Student: Which surface of the target does this binder cover? The target is an amidohydrolase from an unclassified Leptolyngbya, and the binder is a 90-residue miniprotein.

Target: MPVLIMISGIFFIHNFPKDSIPVLDLRDCIVLEGPELIPHRCSRFVVEGDVVQRMDLQEPCGAIAHGSLVIMPGMYNSHTHMGDSCLPDGATDTGGYLKVGLPADLVVLNFHQPHLRASQHILASILTRVTPADVLLTLRQGTVLYQAEEFGMN

Starting binder: SNYTEKELDEIIEFTDEVLKYGKDMSKKEILKRAKEELKYVKEEIKETGNEDNRVTVPLYDPETKTLALYNLTDKEFRERLKFLIKKLEQ

Predicted structure:
């Protein structure tokens, strides 16, 4: 069954140079917020420099994607996250979540895709149905590691 | 046909950003592309029978290196394109 994913061609989108650090400004998305990855509708999500600068979260939106862009934290090894020693001195773990002021380590997932569009459980879909073709953009400390071809014009 | 205040503000903001990010393009070129996009979104709505499917609309400003991503329904995108076209034809 053909389902088209539309990216506007009103003006050019540059393929970002390798290791560039763009300003990213998402105007309506779902953010998997906090260490519990709670989905929130987000009216404005901004990355500037190496950190998340803005997250205008609305109330939790439940598990349903509604065919949205979904922002999940990029996974990196925090090695002490699972034990009592993970927080021995109250140190802030800057990996594994999305929060204003933390490093912009994130993945933008395209839940417009037909196998994801009607997802009834975002986290379950990420674990069982998301493929590399569903990734639009990956950032590490604001640096673009991957961008999908559909961000290019033409 | 009648927009809420929030909807109208969002439509106006979109129009202003298209014109800001398209500043290197003539208004005639922007109008041409907007009409092509409107045709395409109308065809998608007709083909799918659903105006609530979502589309990603990217706007990139090379001066500030800002990528703005709008996550719009086909209905919202259609209405924003109609407004943009009307403004450009004035």
């Amino acid at each position: 069954m053909p389902v088209l994913i539309m990216i506007s061609g009103i003006f050019f989108i540059h393929n970002f140079p390798k290791d560039s650090i763009p300003v990213l400004d998402l105007r309506d998305c779902i953010v998997l917020e906090g260490p519990e990855l709670i989905p929130h509708r987000c009216s404005r999500f901004v990355v500037e420099g190496d950190v998340v600068q803005r997250m205008d979260l609305q109330e939790p939106c439940g598990a349903i994607a509604h065919g949205s862009l979904v922002i999940m934290p990029g996974m990196y090894n925090s090695h002490t996250h699972m034990g009592d020693s993970c927080l021995p001195d109250g140190a802030t773990d800057t990996g594994g979540y999305l929060k204003v002021g933390l490093p912009a380590d994130l993945v933008v997932l395209n839940f417009h895709q037909p196998h994801l569009r009607a997802s009834q459980h975002i986290l379950a879909s990420i674990l069982t149905r998301v493929t590399p073709a569903d990734v639009l953009l990956t950032l590490r400390q604001g640096t673009v590691l991957y961008q999908a071809e559909e961000f290019g014009m033409n | 046909s009648n927009y809420t205040e929030k909807e109208l503000d969002e439509i106006i903001e979109f129009t202003d950003e298209v014109l800001k990010y398209g500043k290197d393009m003539s208004k005639k070129e922007i109008l041409k592309r907007a009409k092509e996009e409107l045709k395409y979104v109308k065809e998608e709505i007709k083909e799918t029978g659903n105006e609530d499917n979502r589309v990603t609309v990217p706007l990139y400003d090379p001066e500030t290196k800002t990528l703005a991503l709008y996550n719009l329904t086909d209905k919202e995108f259609r209405e924003r394109l109609k407004f943009l076209i009307k403004k450009l034809e004035q």

Tutor: It covers a patch of strands and loops. The binder's second strand pairs with the target's backbone at V23, D25 and R27, and its first lies near target F11. Target F16, L24 and L26 offer hydrophobic surface, while R27, D28 and R117 supply charges. Every structure here is computed, and every effect on binding is a judgment of a modelled interface, with nothing measured. Each mutant is compared with the template, the best design so far.

Student: Evaluate the effect of the binder swaps L67Q+F77L on affinity.

Tutor: Predicted affinity drops sharply, and no reliable pose emerges. Binder L67 rests against target F16 and L24, whereas F77 has no steady contact. Polar glutamine probably suits that greasy patch poorly, though either swap could contribute.

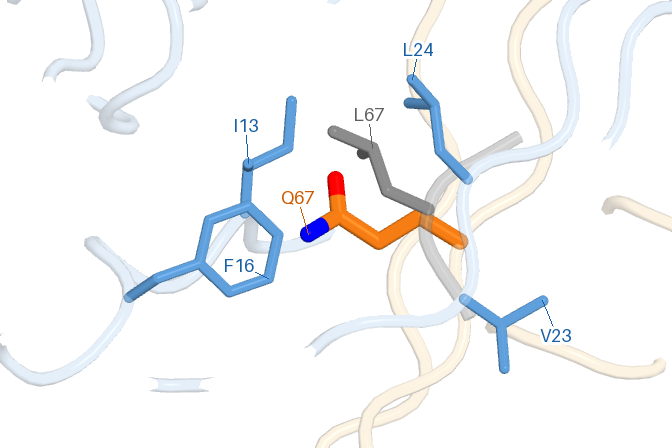
L67Q overlaid on the template's pose near target F16, V23 and L24, with the old side chain gray, the new orange and target residues blue. Dashes in these pictures mark polar contacts in a single prediction; the discussion ignores those that don't recur across predictions.

Student: Following N53D+A68V, how does the mutant compare?

Tutor: It is predicted to bind far better and becomes the template. Binder N53's hydrogen bond to target R117 becomes a salt bridge with aspartate. A68 only grazes target D25 and R27, while the larger valine packs against R27. Both plausibly help, but they arrive together and the pose shifts, so neither earns sole credit.

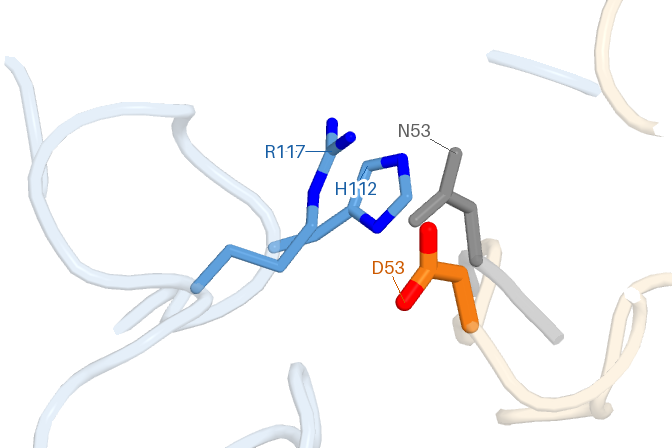
N53D beside target H112 and R117.

Student: Gain, loss or no change from Y21S+L67Y?

Tutor: A large predicted loss, with no dependable pose. Binder Y21 has no steady target contact, but L67 nestles among target F16, I21 and L24. Tyrosine may be too bulky there, or serine may weaken the binder's first helix.

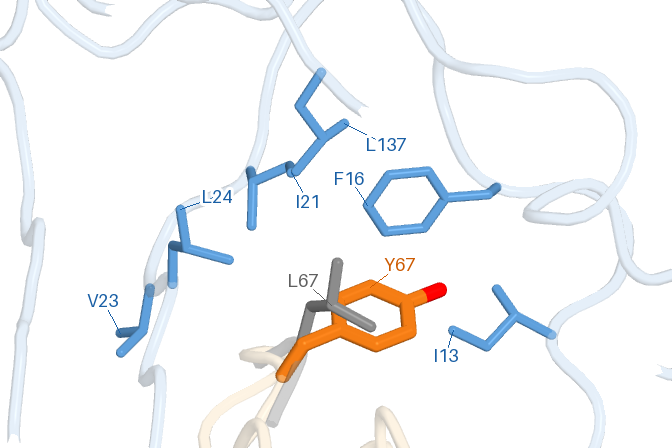
L67Y overlaid on the template's pose near target F16, I21 and L24.

Student: What's your best estimate for Y21M+R33F?

Tutor: They weaken binding greatly, by this estimate, leaving the pose uncertain. Binder R33 lies against target F12, which phenylalanine might seem to suit, so the contacts offer no clear explanation. As in the previous mutant, Y21 is also gone and may matter to the fold.

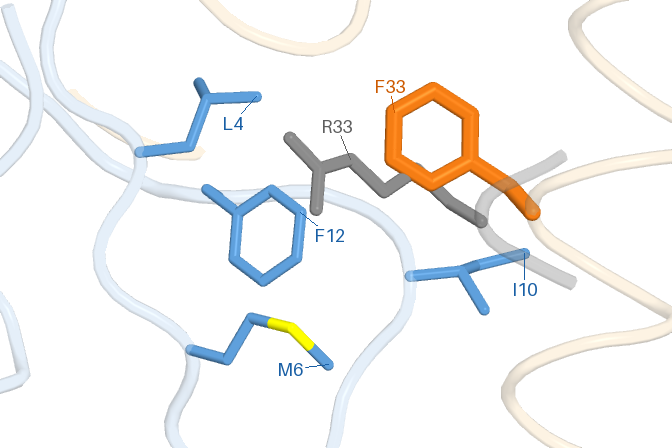
R33F overlaid on the template's pose near target I10 and F12.

Student: What do T56S+N71Y do to affinity?

Tutor: Computed affinity falls steeply, and the binder can't be placed with confidence. Its T56 only brushes the target, while N71 touches target D28 and hydrogen-bonds to the backbone of target L69. A tyrosine ring may not fit that polar spot, though serine's part is unresolved.

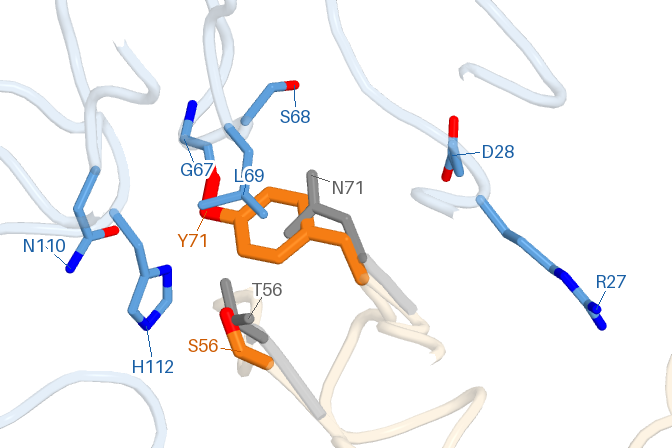
N71Y+T56S near target D28, L69 and H112.

Student: How does Y40F compare with the template?

Tutor: It is predicted to bind much worse, with no trustworthy pose. Only a hydroxyl is removed, and binder Y40 has no steady target contact in this template, so the contacts don't explain it.

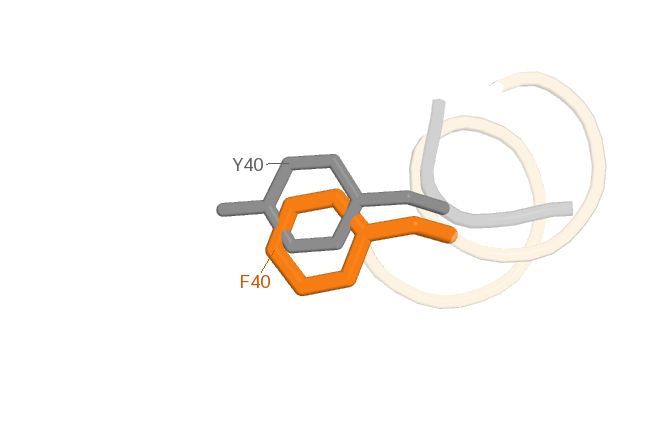
Y40F overlaid on the template's pose, with no target residue close enough to draw.

Student: Is T64V a gain, a loss or neither?

Tutor: A large computed loss, again without a credible pose. Binder T64 scarcely reaches target P22. Its hydroxyl might support the loop leading into the second strand, but that is conjecture.

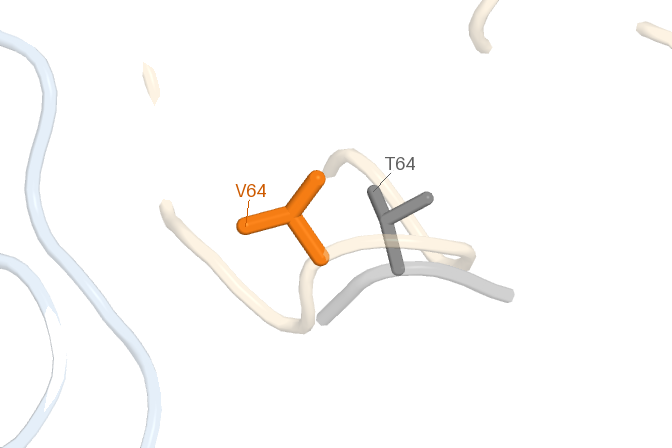
T64V, with no target residue close enough to draw.

Student: Would you expect V68E+L69G to strengthen, weaken or preserve binding?

Tutor: Weaken it greatly, by this estimate, and the pose is unresolved. Binder V68 leans on target R27, while L69 contacts target L26 and F151 and pairs with the backbone of D25 and R27. Glutamate could suit the arginine, but glycine removes a hydrophobic side chain and probably loosens the strand.

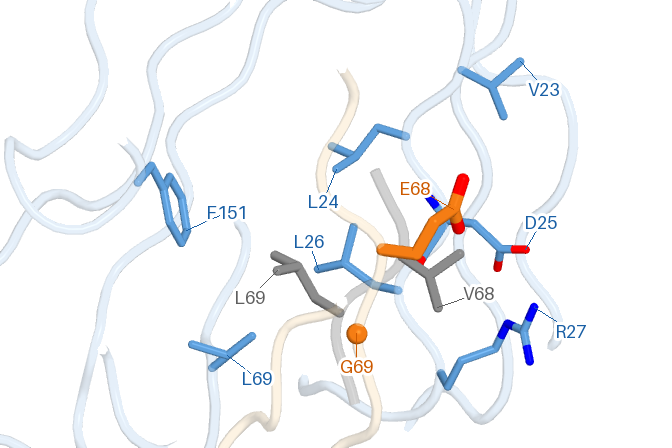
V68E+L69G overlaid on the template's pose near target D25, L26, R27 and F151.

Student: Assess the effect of R33W+T66M.

Tutor: Predicted affinity decreases markedly. Tryptophan keeps binder R33's contact with target F12, and methionine keeps T66's with target V23. The pose shifts and even adds contacts, including some with target H66, so the contacts leave this drop unexplained.

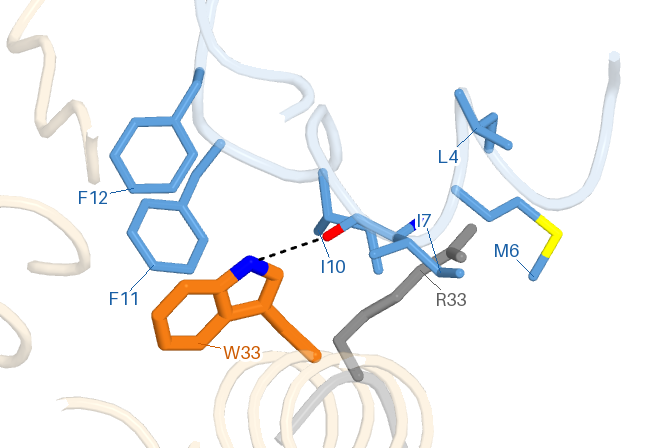
R33W near target I10, F11 and F12.

Student: After E37Y+R54Q, where does the binder stand?

Tutor: Far below the template in predicted binding, with no convincing pose. Binder E37 merely skims target S8, G9 and I10, but R54 forms a salt bridge with target D28. Neutral glutamine can't keep that bridge, a plausible cost, although the tyrosine could also interfere.

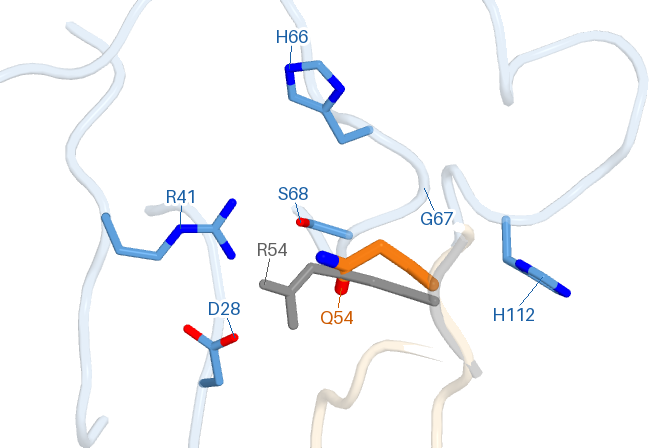
R54Q overlaid on the template's pose near target D28, R41 and G67.

Student: Gain, loss or no change from P58G?

Tutor: A large predicted gain, so this becomes the template, retaining D53 and V68. Binder P58 packs against target I13, whereas glycine forms backbone hydrogen bonds with target F11 and I13. Proline lacks the amide hydrogen needed for full strand pairing, so replacing it probably lets the first strand zip onto the target. The pose shifts, bringing binder M25 against target H14 and binder E37 against target F11.

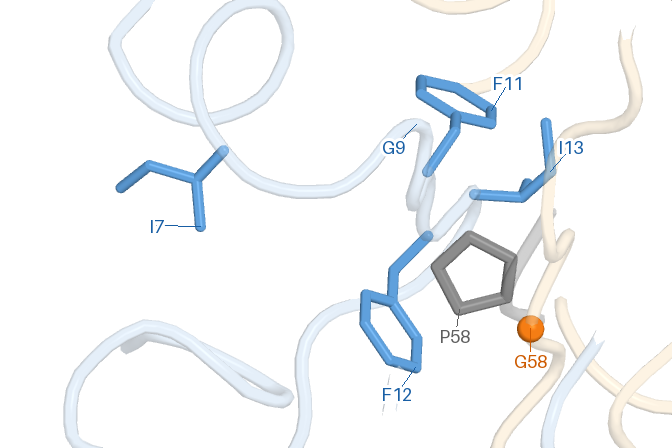
P58G beside target F11, F12 and I13.

Student: What is your estimate for Y70L?

Tutor: It preserves binding, by this estimate, and the template stays. Either side chain packs against target R27, suggesting that the aromatic ring and hydroxyl are dispensable.

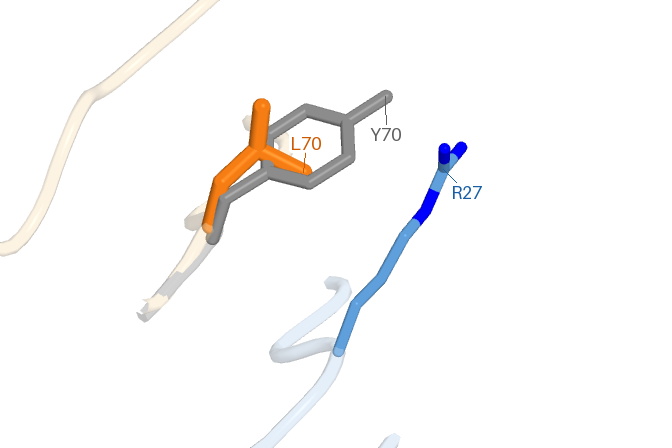
Y70L beside target R27.

Student: How does L69N affect affinity?

Tutor: Modelled affinity plunges, and no reliable pose remains. Binder L69 now sits among target F12, L26 and F151. Asparagine is similar in size but polar, so this lone swap suggests that the site needs a hydrophobic side chain, consistent with the earlier glycine mutant.

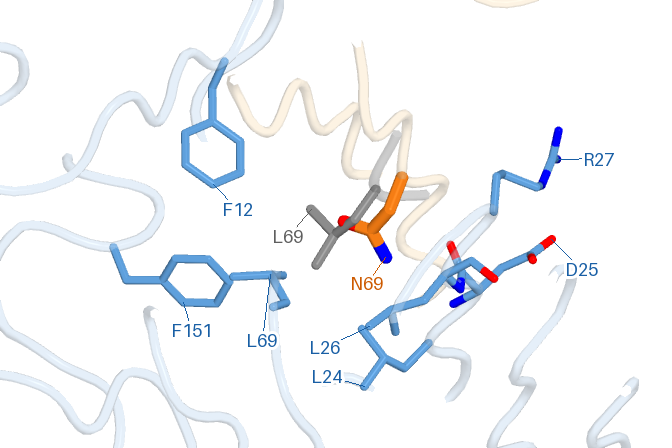
L69N overlaid on the template's pose near target F12, L26 and F151.

Student: Following E13Q+R54D, how does binding compare?

Tutor: It is predicted to be much worse. Binder position 13 hardly reaches target R27 either way. Aspartate at 54 keeps its backbone bond to target H66, but loses the contact with target G67 and the salt bridge to D28. Putting like charges near each other is the likelier culprit, though the swaps aren't separated.

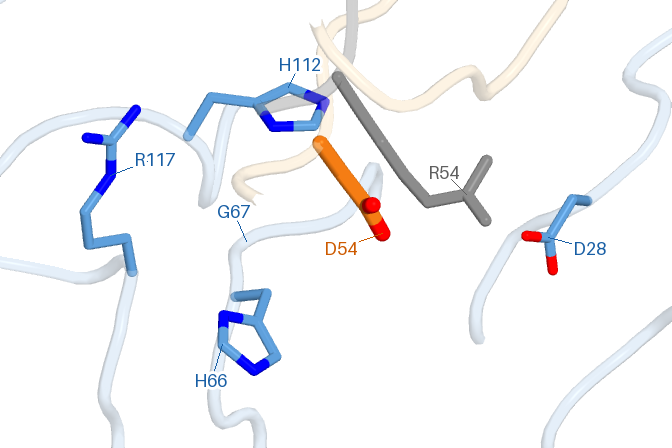
R54D near target D28, H66 and G67.

Student: Do E37H+L67P bring a gain, a loss or no change?

Tutor: A heavy predicted loss, with the pose in doubt. Binder E37 touches target F11. L67 fills a hollow lined by target F12, F16, I21, L24 and F151, and its backbone pairs with target V23 and D25. Proline would likely disrupt both roles, whatever histidine contributes.

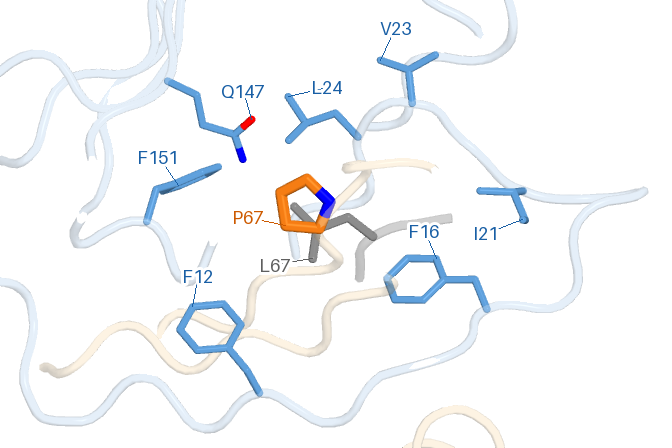
L67P near target F12, F16, V23 and L24.

Student: And your best estimate for E17N+L67R?

Tutor: They weaken binding substantially, by this estimate. Asparagine gives up binder E17's salt bridge to target R27. Arginine keeps the strand pairing and adds hydrogen bonds to target Q147 and the F151 backbone, but loses leucine's packing against F12 and F151. The new bonds apparently can't offset the combined losses.

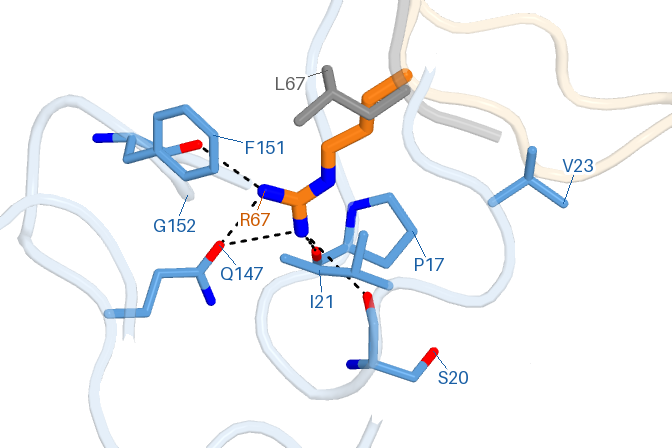
L67R near target I21, Q147 and F151.

Student: Evaluate T56I+K65G.

Tutor: Predicted affinity decreases greatly. In this template, binder T56 pairs with the backbone of target G9 and F11 and hydrogen-bonds to target H112. Isoleucine packs there but loses those bonds, and binder G58's bond to target I13 goes too. Glycine at 65 still pairs with target V23 but no longer touches P22. Frayed strand pairing may be responsible, with either swap contributing.

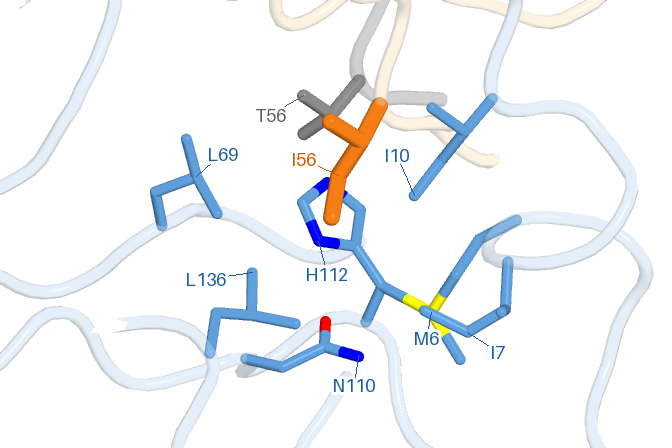
T56I near target I10, L69 and H112.

Student: With E37L+V55Y, how does the binder compare?

Tutor: It is predicted to bind comparably, so the template stays. Leucine keeps binder E37's contact with target F11. Tyrosine at 55 still touches target G9 and trades I10 for F11. Binder Y40 also reaches target F11, while D53 loses a hydrogen bond to target H66, so the changes may balance.

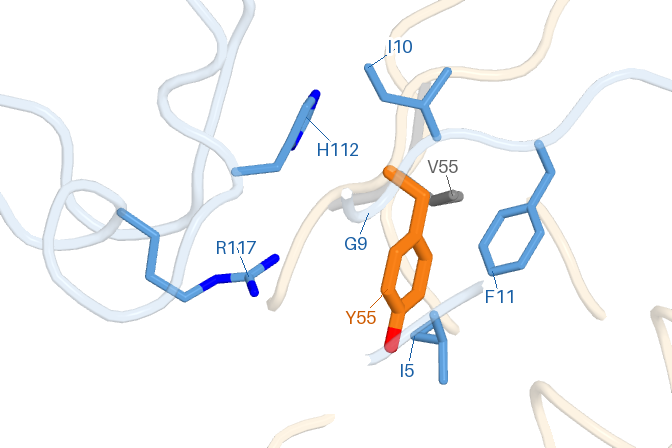
V55Y near target G9, I10 and F11.

Student: Which design comes out best overall?

Tutor: The one carrying N53D+A68V+P58G, which has a confidently modelled interface and is predicted to bind far better than the start.

Its sequence is: SNYTEKELDEIIEFTDEVLKYGKDMSKKEILKRAKEELKYVKEEIKETGNEDDRVTVGLYDPETKTLVLYNLTDKEFRERLKFLIKKLEQ

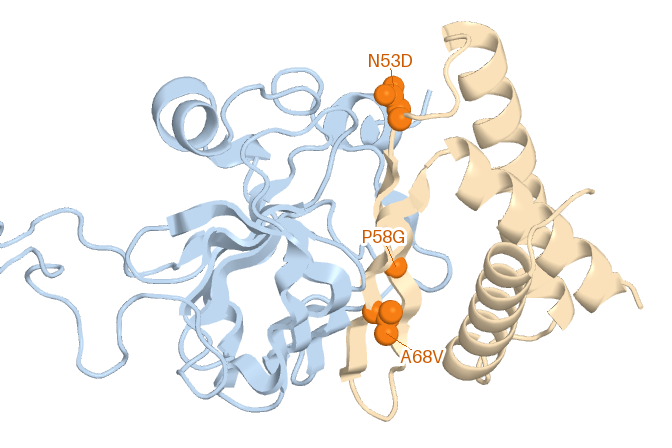
The final complex, with the target pale blue, the binder pale orange and side chains that differ from the start shown as orange spheres.

Student: So what does this target want from a binder?

Tutor: The predictions favor backbone pairing along both strands: binder T56 and G58 with target G9, F11 and I13, and binder K65, L67 and L69 with target V23, D25 and R27. Glycine is much preferred to proline at 58, and threonine's hydroxyl at 56 suits target H112.

They also favor leucines at binder 67 and 69, against the hydrophobic surface around target F12, L24, L26 and F151. Around these, they favor complementary charges: binder D53 with target R117, binder R54 with target D28, and binder E17 with target R27, whose side chain also packs against binder V68. The evidence for those charges, and for positions 56, 67 and 68, comes from paired swaps.

Binder 70 tolerates leucine, and 37 and 55 accept leucine and tyrosine together. The predictions argue against polar residues in the leucine sites, proline in the pairing strands and an acid facing target D28. They also favor keeping binder Y40 and T64, where even conservative swaps fare poorly despite little direct contact.